# A nanobody interface on heat shock protein 15

The surface that this nanobody covers on heat shock protein 15 from Pseudomonadota has three parts: a loop that presents a phenylalanine, an arginine-rich helix, and a patch nearer the N-terminus where lysines lie among nonpolar side chains. All structures and binding outcomes here are computed rather than measured.

Target sequence: MSDSVRLDKWLWAARFFKTRQLAKKAVEGGKVHYDGARAKTSKLVEMDALIRVPQGFDVFEVRVTGISGQRRGAPEARKLYAETPESIERREREVEARRLSQQVMQHPLKRPDKKQRREIKNFQRNQGE

Starting nanobody: AVQLQASGGGFVQPGGSLRLSCAASGFTPEDYMLGWFRQAPGKEREFVSAIDIAIANTYYADSVKGRFTISRDNSKNTVYLQMNSLRAEDTATYYCAAKRTWHLQPGSIDYWGQGTQVTVSS

Co-folded model of the target and the binder:
């Protein structure tokens, strides 16, 4: 039975957040999911748990492969988790979709209203503005 | 209607500084990640920086870490990008962007602002 580590401490140790307070705020703010549900800050991390965490405009989904409350360098932090194949594929699709939408961008949403259409056109033209 | 209005671009010499602003209106910003992308002529648009409005977590592209700082003024629904130690390769049109933080859909950006030009030249 390994020692228990709170989710916010684990997220900080894994280097998803610069400080533990930022990790705690992310969990309390409903930004982190644990095994498919909004996580509580009191949640203790378990091996093989599925954690979904934001990183900028991207969302990472990782499996827990190590439990530690110690924040070490990036190589050691990467040993605490493994990104799921689906998460990797989703992020790659999103990067490609973002690139393609810039080329033919008309619908950041399915059917924008008249004002959003004008803004979309301006954005496409704003590659030169 | 949602609007993101970017401003603060201009001409600056290498090593100089600029501060970009993005004023958001028409939605509850606390539900969104706001941030910046940039696009140089002939290049693909690239991520620069983002801030989670509700919790103030910040994110940076490796190319700008230590030089750029993103921040938010809650009272004005405005996000700022302080750009220091500017280099020629920072020359680009800078675009403000917004995306909902708990959306499970692909990472498409929900709203884009108009661009503001930043030119770093001797």
């Amino acid at each position: 039975m390994s020692d228990s580590v709170r989710l916010d401490k684990w997220l900080w140790a894994a280097r998803f957040f610069k400080t533990r307070q930022l990790a705690k705020k992310a969990v309390e703010g409903g930004k982190v999911h644990y095994d498919g549900a909004r996580a509580k800050t009191s949640k203790l991390v378990e091996m093989d748990a599925l954690i979904r965490v934001p990183q900028g405009f991207d969302v990472f989904e990782v499996r827990v492969t190590g439990i530690s409350g110690q924040r070490r360098g990036a190589p050691e932090a990467r040993k605490l988790y493994a990104e799921t194949p689906e998460s990797i594929e989703r992020r790659e699709r999103e990067v490609e979709a973002r690139r393609l939408s810039q080329q033919v961008m008309q619908h950041p949403l399915k059917r924008p209203d008249k004002k959003q259409r004008r803004e979309i056109k301006n954005f496409q033209r704003n590659q030169g503005e | 209607a949602v609007q993101l209005q970017a401003s603060g671009g201009g001409f600056v010499q290498p090593g100089g500084s600029l501060r970009l602003s993005c004023a958001a209106s028409g939605f509850t910003p606390e539900d969104y990640m706001l941030g910046w992308f940039r696009q140089a002529p002939g290049k693909e648009r690239e991520f620069v920086s983002a801030i989670d409005i509700a919790i103030a977590n910040t994110y940076y592209a490796d190319s700008v870490k230590g030089r750029f700082t993103i921040s938010r003024d809650n009272s004005k629904n405005t996000v700022y990008l302080q750009m220091n130690s500017l280099r020629a390769e920072d020359t680009a049109t800078y675009y403000c962007a917004a995306k909902r933080t708990w959306h499970l859909q692909p990472g498409s950006i929900d709203y884009w602002g108009q661009g503001t030009q930043v030119t770093v030249s001797s």

Residues are numbered sequentially along each chain, not by an antibody scheme. In the starting model, target Phe57 lies against binder Met33, Phe37, Phe47, Ala50, Lys99 and Ile109. Binder Glu44 and Asp52 form salt bridges with target Arg99 and Lys31, respectively. Each step makes one or more substitutions in the parent, the best design so far, and is compared with it.

## CDR3 beside the arginine-rich helix

Step 1 is G107E, and predicted affinity is severely compromised. In the parent, the backbone of binder Gly107 hydrogen-bonds to target Glu94 and Arg98. The variant cannot be placed reliably on the target, so its contacts are unknown. Glycine may allow a close approach that a side chain obstructs, and a carboxylate could also be repelled by Glu94. The glycine stays.

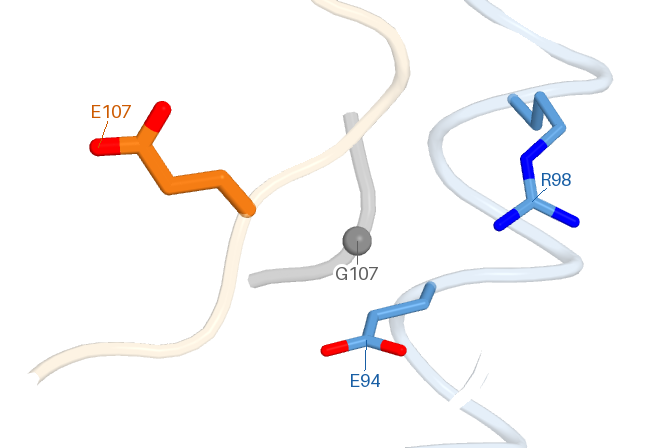
G107E is laid onto the parent's pose near target Glu94 and Arg98, with the old residue in gray, the new side chain in orange and target residues in blue. Here and below, any dashes link polar atoms that lie close in one sampled model; the text follows the consensus of the predictions, so the two can differ.

## CDR2 and the base of CDR3

Predicted binding to the target, given Y59N in step 2, stays about level. Binder Tyr59 in CDR2 rests against target Gln55 and Gly56. The variant adopts a different pose, in which Asn59 hydrogen-bonds to the backbone of target Glu83 and lies against Pro85. The similar result therefore describes another arrangement, and does not show that asparagine can do the tyrosine's job. The parent is retained.

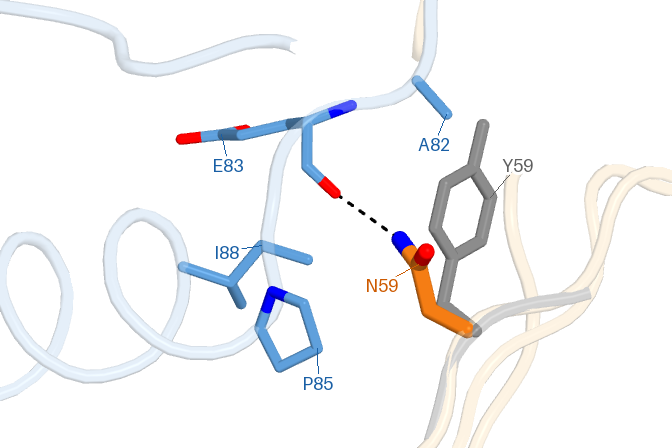
Y59N is shown with target Ala82, Glu83, Pro85 and Ile88, with the parent laid onto the new pose.

For the I55L variant in step 3, the interface is predicted to bind worse. Binder Ile55 in CDR2 contacts target Lys25 and Ala26 and makes a backbone hydrogen bond to Lys25. With leucine, the model finds no dependable pose. The two side chains are alike in size and hydrophobicity, so the loss may reflect shape: isoleucine branches closer to the backbone and could hold the loop differently. Ile55 is kept.

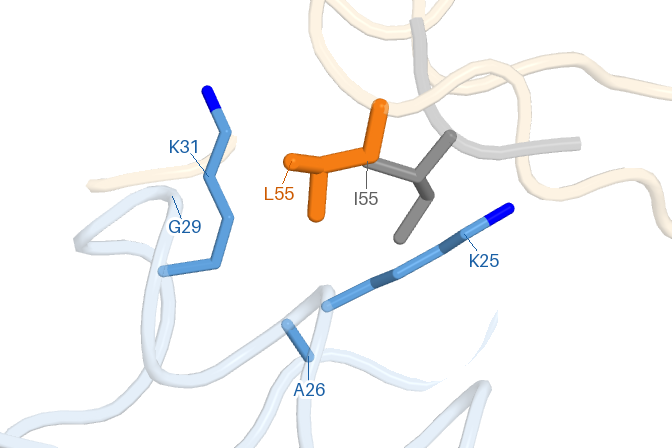
I55L is shown with target Lys25, Ala26, Gly29 and Lys31.

The computed outcome of A98L, step 4, is a large loss of binding. Binder Ala98, at the base of CDR3, only grazes target Phe57, and the variant's position on the target is uncertain. So slight a contact does not explain the result. Leucine may instead crowd the nanobody's own structure where the loop emerges. The substitution is dropped.

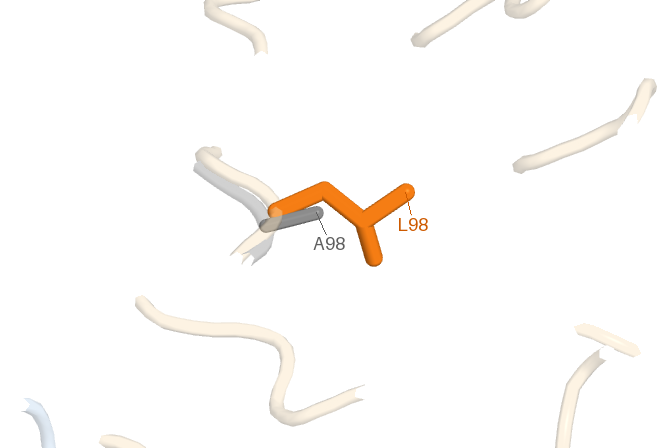
A98L is laid onto the parent's pose, with no target residue close enough to be drawn.

## The N-terminal patch and the phenylalanine loop

Step 5, N57M+I109Q, is predicted to strengthen the interaction with the target. In CDR2, binder Asn57 touches target Leu22, whereas Met57 reaches both Leu22 and Phe17. In CDR3, binder Ile109 lies against target Phe57, whereas Gln109 has no persistent partner on the target. The pose shifts, bringing binder Ala97 against Phe57.

A nonpolar side chain plausibly suits the target's leucine and phenylalanine better than an amide does. The substitutions arrive together, however, so neither can take the credit alone. Both are carried into the new parent.

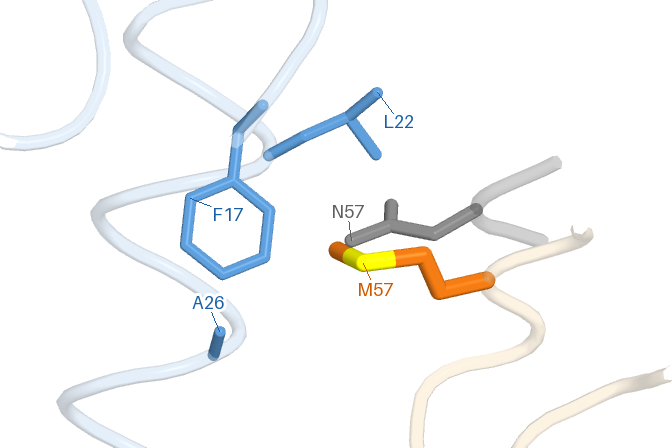
N57M is shown with target Phe17, Leu22 and Ala26.

In summary, K99A at step 6 is a large setback for predicted binding. In this parent, binder Lys99 in CDR3 lies along target Phe57, hydrogen-bonds to its backbone and forms a salt bridge with Glu94. It also sits near the like charge of target Arg98. The alanine variant yields no trustworthy pose. Lysine's long aliphatic stem and charged tip appear to be worth much more than any relief from that repulsion, and Lys99 remains.

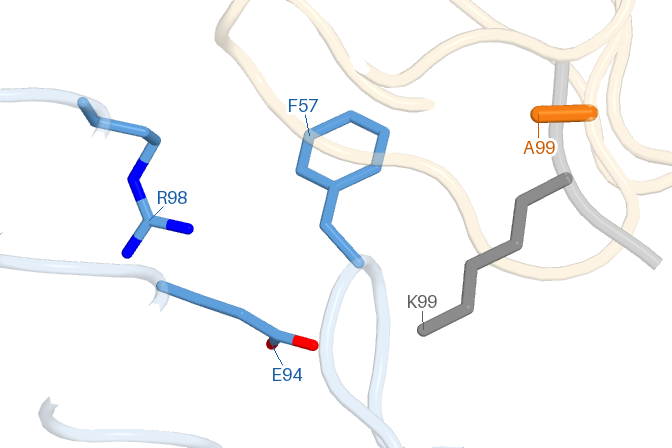
K99A is shown with target Phe57, Glu94 and Arg98.

With Y59Q in step 7, predicted affinity is compromised. Binder Tyr59 covers target Gln55 and Gly56, while Gln59 makes a hydrogen bond to the Gly56 backbone in a shifted pose. That bond may be a poor exchange for the broad surface of an aromatic ring. Asparagine, also an amide, holds level in step 2, but in an earlier parent and against another part of the target. The tyrosine is retained.

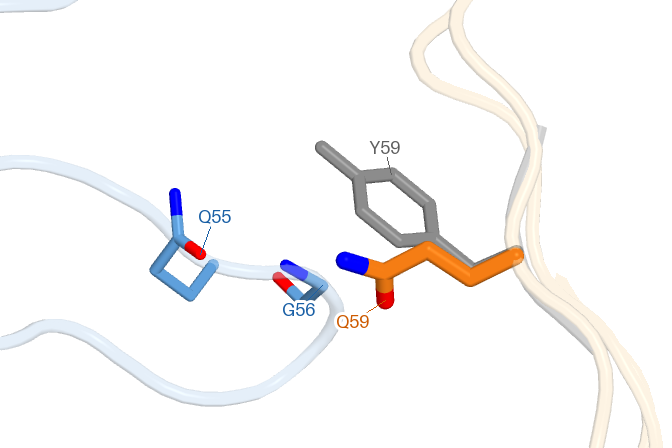
Y59Q is shown with target Gln55 and Gly56, with the parent laid onto the new pose.

## CDR3 at the helix and loop

Modelled binding, given P106E in step 8, drops sharply. Binder Pro106 rests against target Arg90, and the glutamate variant has no well-defined placement. An acidic residue near an arginine might look attractive, but target Glu94 is also close. Proline also restricts the backbone, so replacing it may loosen a useful bend in CDR3. The parent is unchanged.

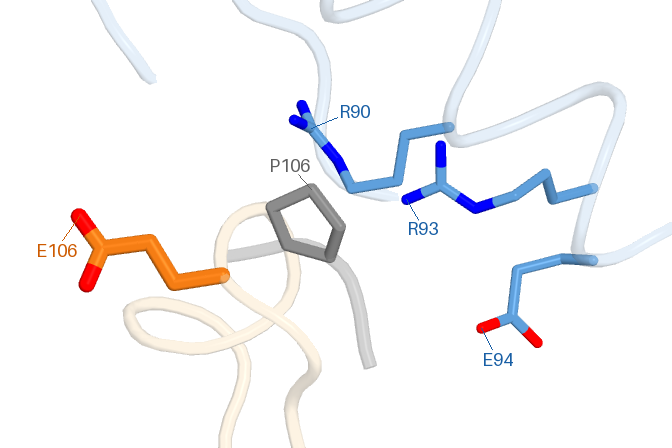
P106E is shown with target Arg90, Arg93 and Glu94.

For the A97F variant in step 9, the interface is expected to bind far worse. Binder Ala97 touches target Phe57 in the parent, and the model cannot settle on a pose for the variant. Aromatic rings can pair favorably when there is room for both. Here the added ring probably competes for space with Phe57 or with neighboring binder side chains. Ala97 stays.

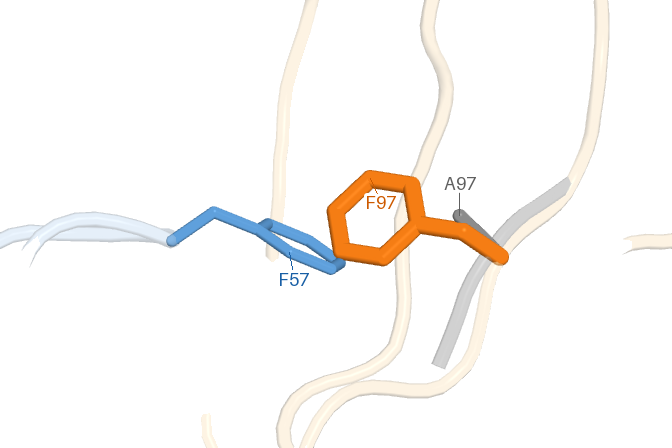
A97F is laid onto the parent's pose beside target Phe57.

## CDR1 and CDR2 at the target loops

The predicted outcome of M33S+D52S, step 10, is a large loss of binding. Binder Met33 in CDR1 lies against target Gly56 and Phe57, while Asp52 in CDR2 contacts target Lys31 and forms a salt bridge with it. No reliable complex emerges for the double variant. Serine offers neither methionine's nonpolar reach nor aspartate's charge, so either substitution, or both, could be responsible. Neither is carried forward.

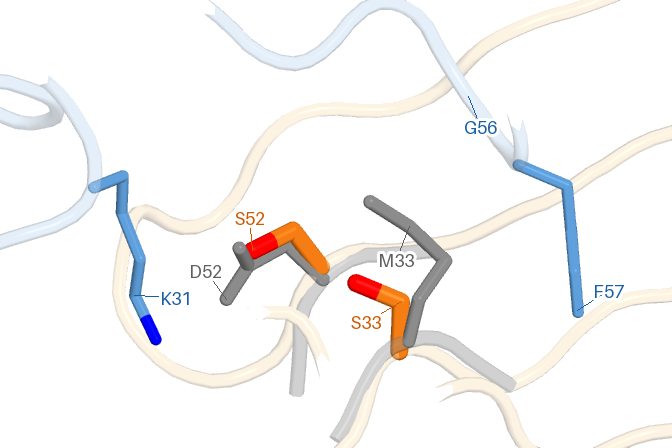
M33S+D52S is laid onto the parent's pose with target Lys31, Gly56 and Phe57.

## CDR3 along the helix face

Step 11, P106W, greatly weakens the modelled interaction. The parent's contact is again that of binder Pro106 with target Arg90, and the variant's pose is unresolved. An acidic and a large aromatic replacement both fare badly, which suggests a need for proline's compact shape or backbone constraint more than a problem of charge alone. The proline is kept.

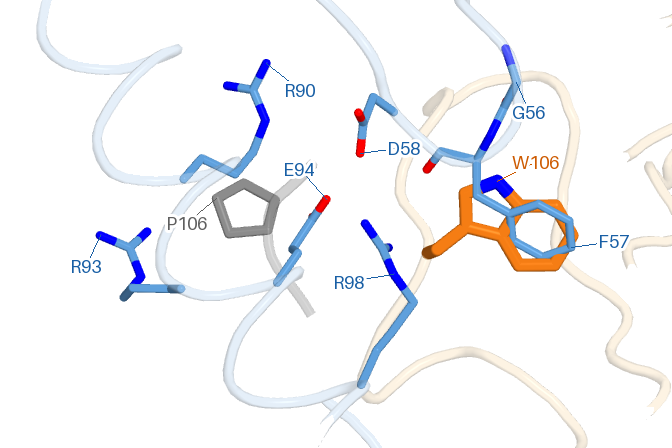
P106W is laid onto the parent's pose with target Gly56, Phe57, Asp58, Arg90, Arg93, Glu94 and Arg98.

D110Y, step 12, amounts to an improvement in predicted binding. Binder Asp110 makes only marginal contact with target Arg98, whereas Tyr110 lies against both Arg98 and Phe57. A tyrosine ring can meet another aromatic ring and also lie alongside an arginine, which may serve better here than a poorly engaged negative charge.

The pose shifts as well. Binder Trp112 gains contact with target Met105, binder Ala97 leaves target Phe57, and binder Lys99 is no longer close to the positive charge of target Arg98. These changes may contribute to the result. Tyr110 joins the parent.

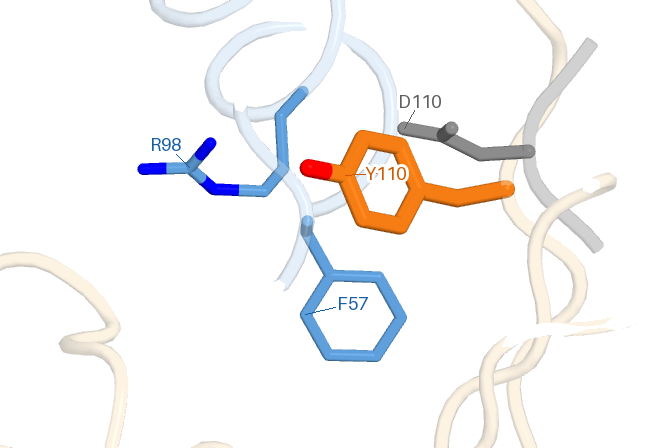
D110Y is shown with target Phe57 and Arg98.

## The nonpolar contacts of CDR2

With A50L in step 13, computed affinity is severely compromised. Binder Ala50 sits directly against target Phe57. The variant takes a different pose, with Leu50 against target Ile88. The likely reading is that alanine's methyl group leaves room for the Phe57 ring, and that leucine takes up this space and displaces the binder. Ala50 is retained.

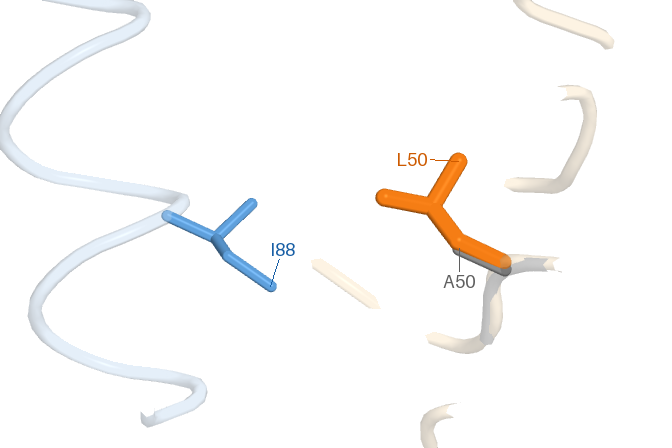
A50L is shown with target Ile88, with the parent laid onto the new pose.

Predicted binding, given M57V in step 14, rises sharply. Binder Met57 contacts target Phe17, Leu22, Lys25 and Ala26, and Val57 keeps all of these except Ala26. Elsewhere, binder Tyr59 gains contact with target Phe17 and Pro54, and binder Trp112 with target Gln102. The backbone hydrogen bond between binder Ile55 and target Lys25 is lost.

Valine is nonpolar like methionine, but shorter and less flexible. It may satisfy the same patch while letting its neighbors settle closer to the target. Val57 is carried forward.

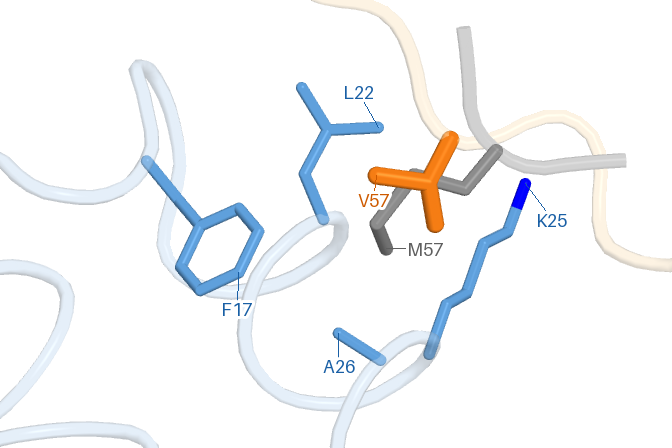
M57V is shown with target Phe17, Leu22, Lys25 and Ala26.

## CDR3 near the helix and the target's C-terminus

For the P106E+Y110D variant in step 15, the interface is predicted to bind far worse. In the parent, binder Pro106 only brushes target Gln127 and Glu129, while Tyr110 lies against target Phe57 and Arg98. The variant cannot be positioned with any certainty. It repeats the substitution of step 8 and reverses that of step 12, so both changes plausibly hurt, although their shares cannot be separated. The parent stands.

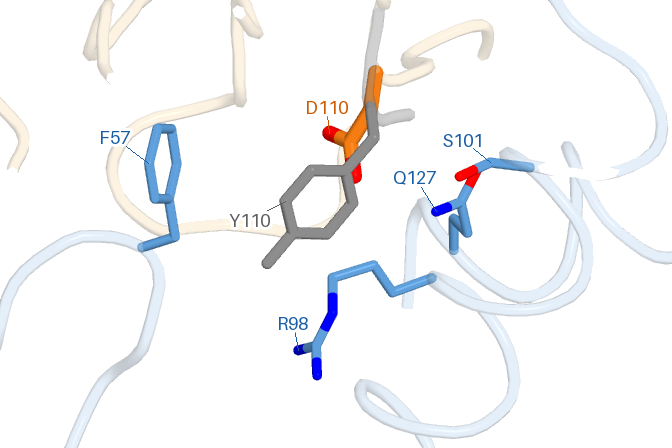
Y110D is laid onto the parent's pose with target Phe57, Arg98, Ser101 and Gln127.

## The whole interface

The best design in the series is that of step 14. It differs from the start by N57V+I109Q+D110Y, is predicted to bind far better, and has a confidently modelled interface.

Final nanobody: AVQLQASGGGFVQPGGSLRLSCAASGFTPEDYMLGWFRQAPGKEREFVSAIDIAIAVTYYADSVKGRFTISRDNSKNTVYLQMNSLRAEDTATYYCAAKRTWHLQPGSQYYWGQGTQVTVSS

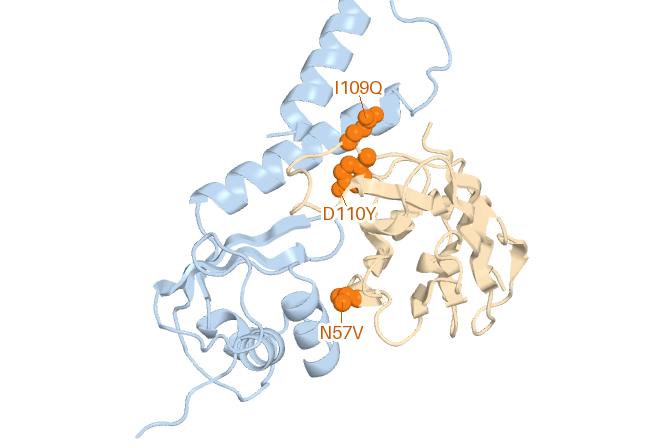
The final complex is shown with the target in pale blue, the binder in pale orange and the side chains that differ from the start as orange spheres.

The predictions favor a binder that encloses target Phe57 without crowding it. Binder Met33, Phe37, Phe47, Ala50, Lys99 and Tyr110 surround that residue. Position 110 does better with tyrosine, which spans target Phe57 and Arg98, than with aspartate. Position 99 favors lysine, which combines contact at Phe57 with a salt bridge to target Glu94.

On the target patch around Phe17 and Leu22, the models favor a compact nonpolar residue at binder position 57, flanked by Ile55 and an aromatic Tyr59. Binder Asp52 and Glu44 pair with target Lys31 and Arg99. Binder Trp102 covers target His33, Arg52, Pro54 and Val59, and binder Trp112 lies along the helix. These acidic and tryptophan residues are not varied on their own, nor is position 109, so their individual worth is unknown.

The predictions disfavor bulky replacements for the binder's alanines at 50, 97 and 98, and shortening Met33 and Asp52 together to serine. They also favor keeping Pro106 and Gly107, which probably give CDR3 the shape it needs to meet this surface.